The target was a PEP-CTERM protein-sorting domain-containing protein from Pseudomonadota, with the sequence: MNKKLSVLGAAALAFSVNAEAAFVDLFTEVGFVEDNTADSTAVTATQNNIASIIGGFRDISVSLITDTNPGPNNAVSLDINSGVLNFSNDNGSGGEGLVQWNGQAGIQDLSVAGGFGLGLNAYDLGSKFSYTVLSLDLTQFDFTIEAYTDENTFTRVRLVTTSPGTEVINFADLENAALCGTSFGPILSVECGSSGNVNMSNLGALQSRLNINGAQVAVDLSIGPITTVPEPSVIGLVGMGLLAAGFAGKRRSNQGAFQA

The starting binder was a 114-residue nanobody (VHH): QVQLVESGGGLVQAGGSLRLSCAASGSIFRQNTMGWYRQAPGKQRELVAAIDPFGDTNYADSVKGRFTLSRDNAKNTVYLQMNSLKPEDTAVYYCNVRIINQYWGQGTQVTVSS

The predicted pose of the binder on its target:
């Protein structure tokens, strides 16, 4: 937006783009949990930073489930530092990791009311999630991407990844009831709440489950920042030119596997 | 508050079958791994079978091929079909859900007479 535009330019600038780096989590706020006992208790932690985490709070959890050689060196961990989330399982160890963004301090049971504190319209941040798998030490890895309005109104996608790469998840696909109950290609399942799909205009929580139920042992996975991809604003851009051309170029390169 | 409603235990002769049921609220049922553990007198509680929210199952080696865990999404219930029962299967069977921690039903007795 150029300030040389008179009155209209000023108004457009108010909503320009807000192409600010909209994010779910930049992974710059340090976090760590580790569990080396296969008991009933998960190890949880919360991190808080409104400048880098959607809703200000990230809640993380690990549970060691499979442990063929118990001891302090057989553990599952989540380690978030320097723009990277590392999910690690020692040899013989299979644990589940959980990352939750619920707008509140403390991991919540999203199966009941009370854990849906984001309270935001995700379309104000963009129209897609984007994330990059930086490294993976297995031939395939199953995980979820889960978006909730409440405990009965949600969309959960179970995916398989077989190699590093950047992925995109369209908000509109999360809201598409025709995808509920389907599986195809890398999408193992799309599950929707009993009251319907997530309403991304009223997003209460996001969650990812890594290595569901500890099914794989010795998994190591690294993921880069999770961001949103803005759509160019028609209002500000049409009258003015512009375009955030850099954003448009980046958006064209998205390669999400999720499709109708 | 997590509530699990178990049923279906009882006495059966060796070689027989029983079907255990466990119902949960719809959101708990749809979102979490559920399953069954068992505990014989003087023994530790051990996993029997689990089914994740996406329908994938995991069985203890001692029951593979004899027990089948399944889900009924309309009734928010998991079932453990136990066939070819042996006296060694005698135990209290506990429904289980893993949310952040594990939660347990009250237990149902299964007794297999020789």
């Amino acid at each position: 937006m150029n300030k040389k535009l008179s009155v209209l330019g000023a108004a457009a600038l108010a909503f320009s783009v807000n192409a600010e780096a909209a994010f779910v989590d930049l992974f710059t706020e340090v976090g760590f949990v580790e569990d080396n006992t296969a008991d009933s208790t998960a190890v949880t932690a919360t991190q808080n930073n409104i400048a880098s985490i959607i809703g200000g709070f990230r809640d993380i959890s690990v549970s060691l489930i499979t442990d063929t050689n118990p001891g302090p060196n057989n553990a599952v961990s989540l380690d978030i530092n320097s723009g990277v989330l590392n999910f690690s399982n020692d040899n013989g160890s299979g644990g589940e990791g959980l990352v939750q963004w619920n707008g509140q301090a403390g991991i919540q049971d999203l199966s009941v009311a009370g854990g849906f504190g984001l309270g935001l319209n995700a379309y104000d941040l963009g129209s897609k999630f984007s994330y990059t798998v930086l490294s993976l030490d297995l031939t395939q890895f199953d995980f979820t991407i889960e978006a909730y309005t409440d405990e009965n109104t949600f969309t959960r996608v179970r995916l398989v990844t077989t190699s590093p790469g950047t992925e995109v998840i369209n908000f509109a696909d999360l809201e598409n009831a025709a995808l509920c109950g389907t599986s195809f290609g890398p999408i193992l399942s799309v599950e929707c709440g009993s009251s319907g799909n997530v309403n991304m205009s009223n997003l209460g929580a996001l969650q990812s489950r890594l290595n569901i139920n500890g099914a794989q042992v010795a998994v190591d996975l690294s993921i880069g920042p999770i961001t949103t991809v803005p759509e160019p604003s028609v209002i500000g851009l049409v009258g003015m030119g512009l375009l955030a051309a850099g954003f448009a170029g980046k958006r064209r390169s998205n390669q999400g596997a999720f499709q109708a | 508050q997590v509530q699990l409603v178990e049923s279906g235990g009882g006495l059966v002769q060796a070689g027989g079958s029983l079907r255990l049921s466990c119902a949960a609220s719809g959101s708990i049922f749809r979102q979490n791994t559920m399953g069954w553990y068992r505990q014989a007198p003087g023994k530790q509680r051990e996993l029997v079978a689990a089914i994740d929210p996406f329908g994938d199952t995991n069985y203890a080696d001692s029951v593979k091929g004899r027990f089948t865990l399944s889900r009924d999404n309309a009734k928010n219930t998991v079932y453990l079909q136990m066939n070819s029962l042996k006296p060694e299967d005698t135990a209290v069977y506990y429904c289980n859900v893993r949310i952040i921690n594990q939660y347990w039903g009250q237990g149902t007795q299964v007794t297999v007479s020789s």

Residues are numbered sequentially along each chain, not by an antibody scheme. All structures and effects came from structure prediction and may not reflect real binding.

The site spanned several target strands and neighbouring loops. In the starting model, CDR1 lay against the target's Ser111, Phe154 and Arg156. CDR2 met the target's Arg158 and Ile212, while CDR3 reached its Ser40, Ile65 and the Ile107–Asp109 loop. Each trial was compared with the baseline, the best design up to that point.

In trial 1, the predicted effect of R30K+R98L+I99R was to lower affinity. In the baseline, the binder's Arg30 had packed on the target's Ser194 and made a backbone hydrogen bond to Arg156. CDR3 residues Arg98 and Ile99 had rested on the target's Ile65 and Asp109, respectively. The variant could not be placed reliably, leaving no new contacts to interpret.

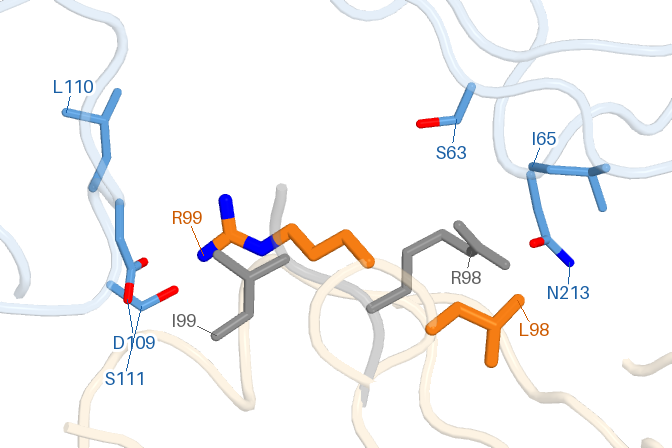
R98L and I99R, overlaid on the baseline pose near the target's Ile65 and Asp109, with old side chains gray, new ones orange and target residues blue. In every panel, a dashed line is a polar contact in that particular model; only those that persist from model to model count as bonds in the text.

In trial 2, introducing S27D+R30L+I99V lowered the binder's predicted affinity. Ser27 in CDR1 had hydrogen-bonded to the backbone of the target's Ser111, which aspartate might do poorly, and Leu30 removed a positive charge. With three replacements and no dependable pose, the cause remained open.

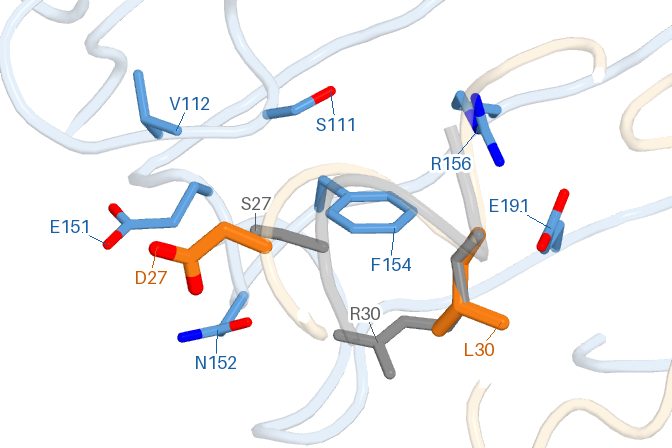
S27D and R30L, overlaid on the baseline pose near the target's Ser111, Arg156 and Glu191.

With R30K alone, in trial 3, the binder was predicted to grip the target less well, and its placement was again uncertain. Lysine kept the charge, so arginine's longer reach or its flat, hydrogen-bonding guanidinium group may have mattered near the target's Ser194.

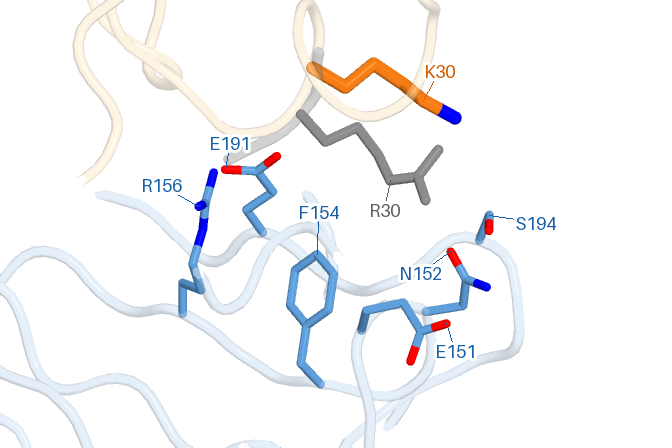
R30K beside the target's Arg156, Glu191 and Ser194.

In trial 4, the modelled effect of N101T was a fall in affinity. Asn101 in CDR3 had hydrogen-bonded to the backbone of the target's Ala42. The shorter, branched threonine may have been unable to reach it, although no trustworthy complex emerged to confirm this.

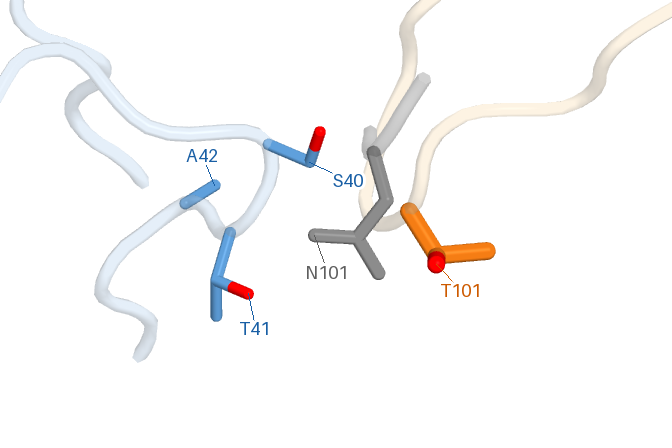
N101T, overlaid on the baseline pose beside the target's Ser40, Thr41 and Ala42.

Introducing I100Y in trial 5 reduced predicted affinity. Ile100 in CDR3 had packed against the target's Ile107 and Gln108. The model did not settle on a binding mode for the variant, perhaps because an aromatic ring was too bulky for that space.

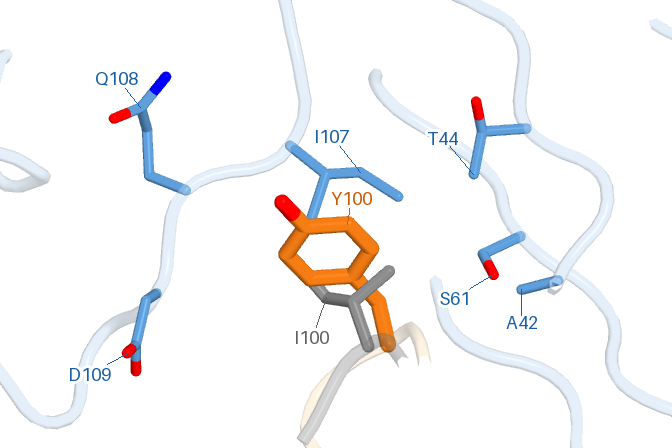
I100Y beside the target's Ile107, Gln108 and Asp109.

With P53Q, in trial 6, the binder was expected to hold the target more weakly. Pro53 had only grazed the target's Arg156, Glu191 and Arg209, and the variant's pose was unresolved. Contacts did not explain the loss, though proline's rigid ring may have helped shape CDR2.

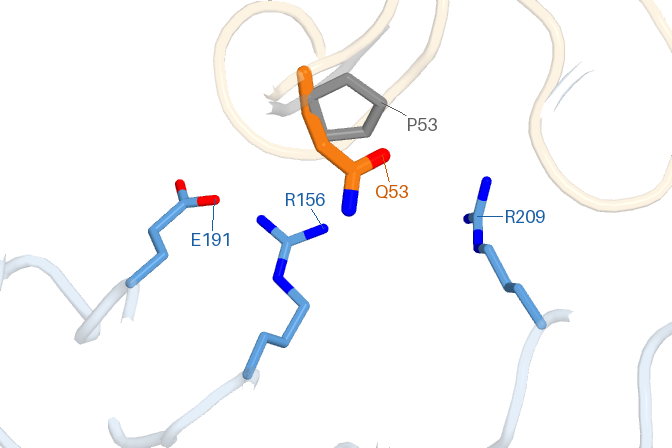
P53Q near the target's Arg156, Glu191 and Arg209.

In trial 7, the predicted effect of I99L was to raise affinity. Leu99 packed on the target's Asp109, as isoleucine had, and the gains appeared elsewhere. The binder's Ile100 added packing and a backbone hydrogen bond to Asp109, and its Ile28 met the target's Val112. Moving the side-chain branch away from the backbone may have let CDR3 sit more snugly. This variant became the baseline.

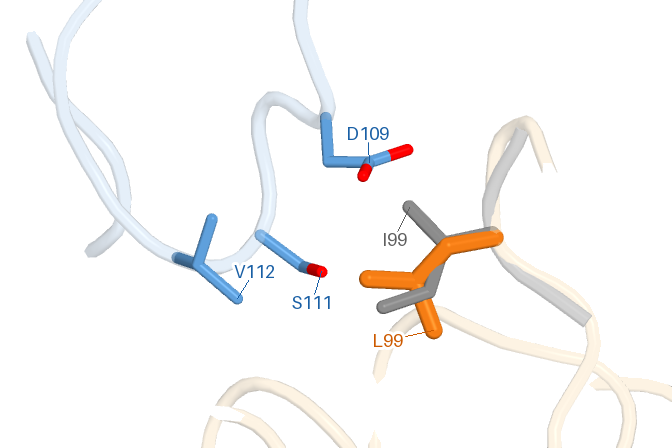
I99L beside the target's Asp109, Ser111 and Val112.

Introducing R30N+N58T+I100V in trial 8 lowered predicted affinity. Asn30 kept the backbone bond to the target's Arg156, but lost the packing on Ser194 and a hydrogen bond that Arg30 made to the Cys192 backbone in this baseline. In CDR2, where Asn58 had lacked a steady partner, Thr58 only brushed the target's Asn213 and Ala215. Val100 retained the target's Ile107 and Asp109 but not Gln108. The binder's Trp104 gained packing on the target's Ser40, while its Gln31 lost a bond to Arg209. The replacements could not be judged separately, and Leu99 remained the only one retained.

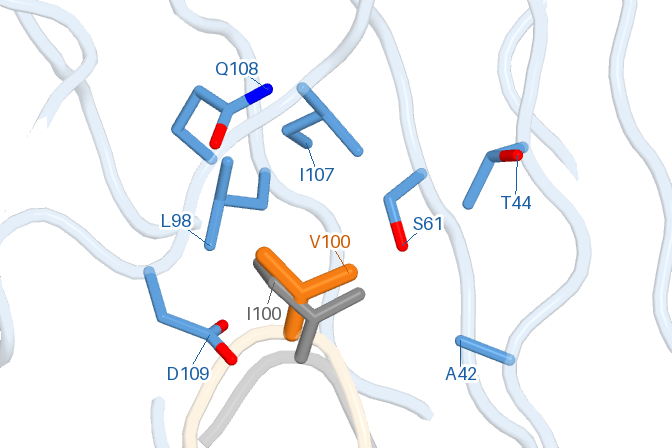
I100V beside the target's Ile107, Gln108 and Asp109.

With F54V+I100F+Y103H, in trial 9, the binder was predicted to grip far less well and had no credible pose. Phe54 in CDR2 had covered the target's Thr144, Arg158 and Ile212, a patch probably too broad for valine. Phe100 put another ring where isoleucine had fitted against the target's Ile107–Asp109 loop, whereas the binder's Tyr103 had hardly touched Asp109. Lost packing and crowding were both plausible causes.

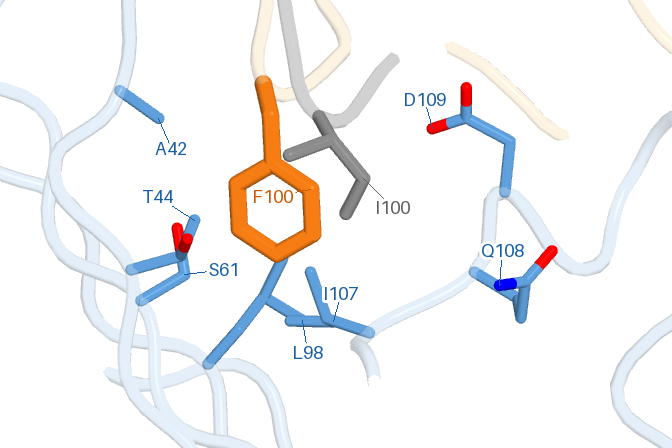
I100F, overlaid on the baseline pose beside the target's Ile107, Gln108 and Asp109.

In trial 10, the computed effect of D56P+N58T+I100V was a large rise in affinity. The pose shifted, and CDR2 exchanged the salt bridge between Asp56 and the target's Arg158 for packing of Pro56 on Arg158 and Ile212, plus a backbone hydrogen bond to Asn213. Thr58 now packed on the target's Ile65 and bonded to the Asn213 backbone, a dual role suited to its methyl and hydroxyl groups. Val100 packed on the target's Ile107, Gln108 and Asp109, without the earlier backbone bond.

Elsewhere, the binder's Thr33, Tyr37 and Ala50 gained hydrogen bonds to the target's Arg209, Ser40 and Asn213, respectively. The binder's Ile28 left Val112, and its Gln31 lost bonds to Glu151 and Arg209. Since N58T+I100V had also appeared in trial 8, the different result probably reflected having Pro56, keeping Arg30, or both. All three replacements joined Leu99 in the new baseline.

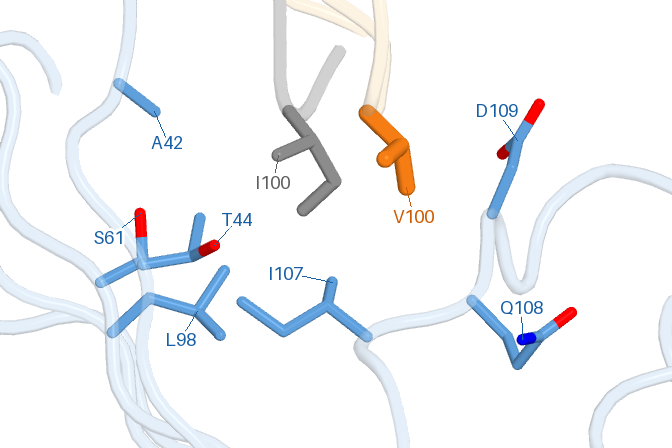
I100V next to the target's Ile107, Gln108 and Asp109.

Introducing Q31F in trial 11 sharply lowered predicted affinity. Gln31 in CDR1 had packed on the target's Ser111 and Phe154. The phenylalanine kept Phe154 and the backbone bond to Arg156, but traded Ser111 for Glu191. Despite some gains, including CDR3 hydrogen bonds to the target's Asp109, the binder's Ala50 lost its bond to Asn213 and its Phe54 lost packing on Thr144 and Val157. The ring may have unsettled the neighbouring CDR2.

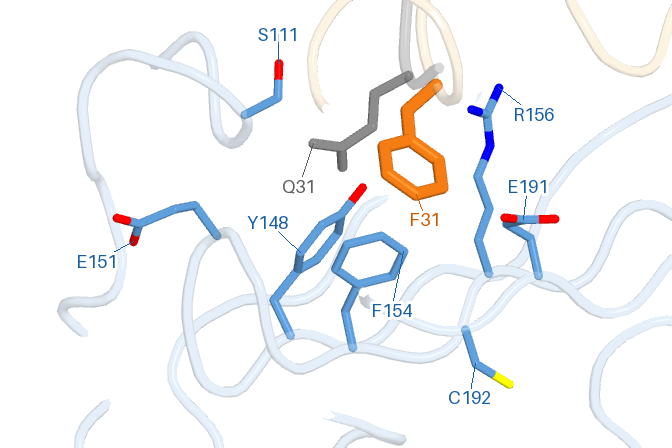
Q31F among the target's Ser111, Phe154, Arg156 and Glu191.

With Q31F+P56T+Q102S, in trial 12, the binder was expected to grip much more weakly, and no reliable complex was obtained. Thr56 removed the proline ring that had lain on the target's Arg158 and Ile212. Ser102 shortened a CDR3 glutamine that had packed on the target's Ser40 and bonded to Thr41. Because Q31F alone had been strongly unfavorable, the other two could not be assessed.

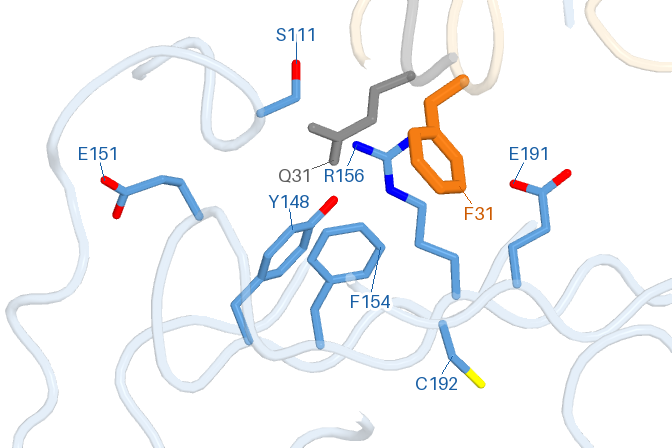
Q31F near the target's Ser111, Tyr148, Phe154 and Arg156.

In trial 13, the predicted effect of T33S was a steep drop in affinity. Thr33 in CDR1 had hydrogen-bonded to the target's Arg209, but serine bonded to Asn213 instead. The binder lost Ala50's bond to Asn213, Thr58's packing on Ile65 and Gln102's bond to Thr41, while gaining bonds to the target's Glu151, Asp109 and Ser40. Threonine's methyl group may have kept the hydroxyl aimed at Arg209.

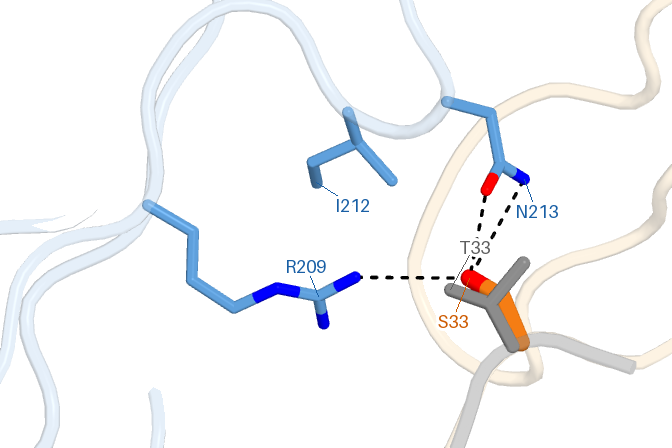
T33S beside the target's Arg209, Ile212 and Asn213.

Introducing R30N alone in trial 14 greatly reduced predicted affinity. Arg30 had hydrogen-bonded to the backbone of the target's Cys192, whereas asparagine only skimmed Arg156 and Glu191. Other contacts rearranged, with the binder's Pro56 leaving the target's Arg158 and touching Ala215. Together with the lysine result, this suggested a need for arginine's long, hydrogen-bonding side chain.

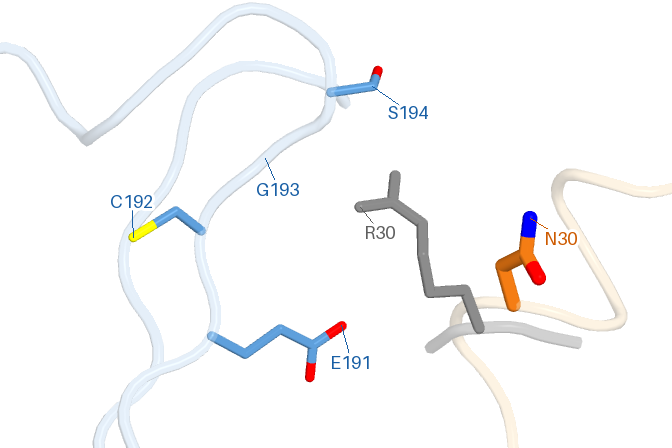
R30N near the target's Glu191, Cys192 and Ser194.

With I28P, in trial 15, the binder was predicted to hold the target far less tightly, and its position became uncertain. Ile28 had made only marginal contact with the target's Ser111, too little to explain the loss. Proline restricts the backbone and lacks an amide hydrogen, so it may have distorted CDR1.

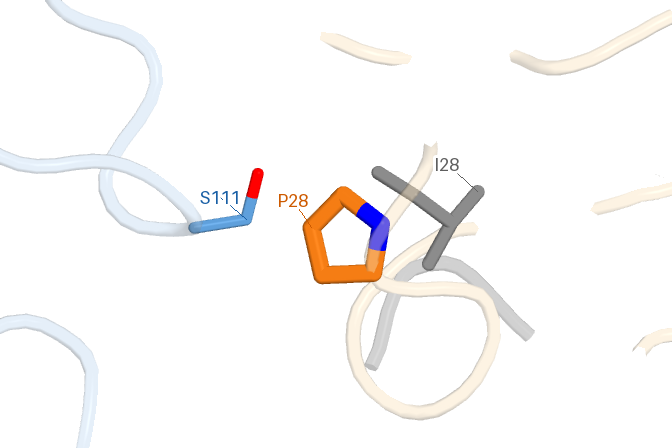
I28P beside the target's Ser111.

In trial 16, the modelled effect of D52I was to lower affinity substantially. In this baseline, Asp52 in CDR2 formed a salt bridge with the target's Arg209 and packed on Ile212. The variant gave no convincing pose, but isoleucine would presumably have left that arginine without its charged partner.

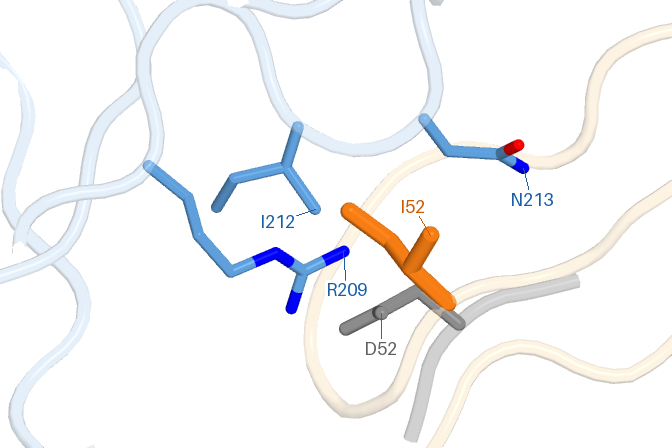
D52I, overlaid on the baseline pose beside the target's Arg209, Ile212 and Asn213.

Introducing Q31N in trial 17 cut predicted affinity heavily. Asn31 kept glutamine's contacts with the target's Ser111, Phe154 and Arg156, and added packing and a hydrogen bond to Arg156. The pose shifted, however. Although CDR1 gained further contacts, the binder's Thr33, Tyr37 and Ala50 lost their respective bonds to the target's Arg209, Ser40 and Asn213. The shorter amide may have improved its own fit at the expense of the wider interface.

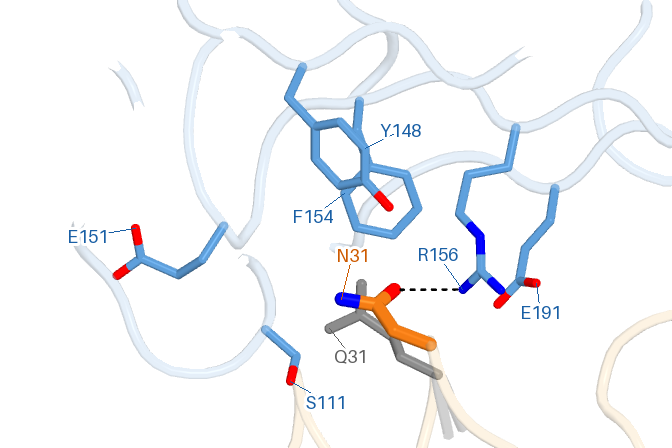
Q31N among the target's Ser111, Phe154 and Arg156.

The best design overall came from trial 10 and carried D56P+N58T+I99L+I100V. Its interface was confidently modelled, and its predicted affinity was far above that of the starting binder. Its sequence was: QVQLVESGGGLVQAGGSLRLSCAASGSIFRQNTMGWYRQAPGKQRELVAAIDPFGPTTYADSVKGRFTLSRDNAKNTVYLQMNSLKPEDTAVYYCNVRLVNQYWGQGTQVTVSS

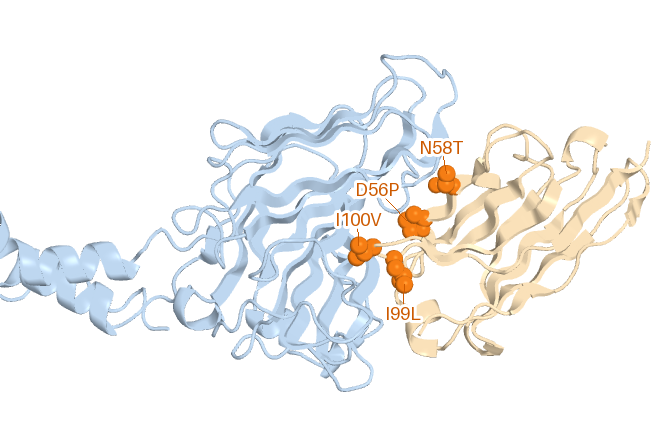
The final complex, with the target pale blue, the binder pale orange and the side chains that differ from the start as orange spheres.

The predictions favored a polar CDR1, with Arg30 reaching the target's Cys192 backbone, Gln31 lying between Ser111 and Phe154, and Thr33 bonding to Arg209. In CDR2 they favored an acidic residue at 52 to pair with the target's Arg209. The best design also had a broad aromatic at 54 over the strands around the target's Thr144 and Arg158, proline at 56 against Arg158 and Ile212, and threonine at 58 between Ile65 and Asn213, although none of these was tested alone. In CDR3, the preferred side chains on the target's Ile107–Asp109 loop were aliphatic: leucine at 99 and a compact residue such as valine at 100.

The predictions argued against aromatic rings at binder positions 31 and 100, proline at 28, a hydrophobic residue at 52, and replacing Pro53 with glutamine or Asn101 with threonine. Even conservative shortening at 30, 31 or 33 was disfavored. Added local contacts did not compensate in variants that lost the hydrogen bonds linking the binder's Thr33 and Ala50 to the target's Arg209 and Asn213.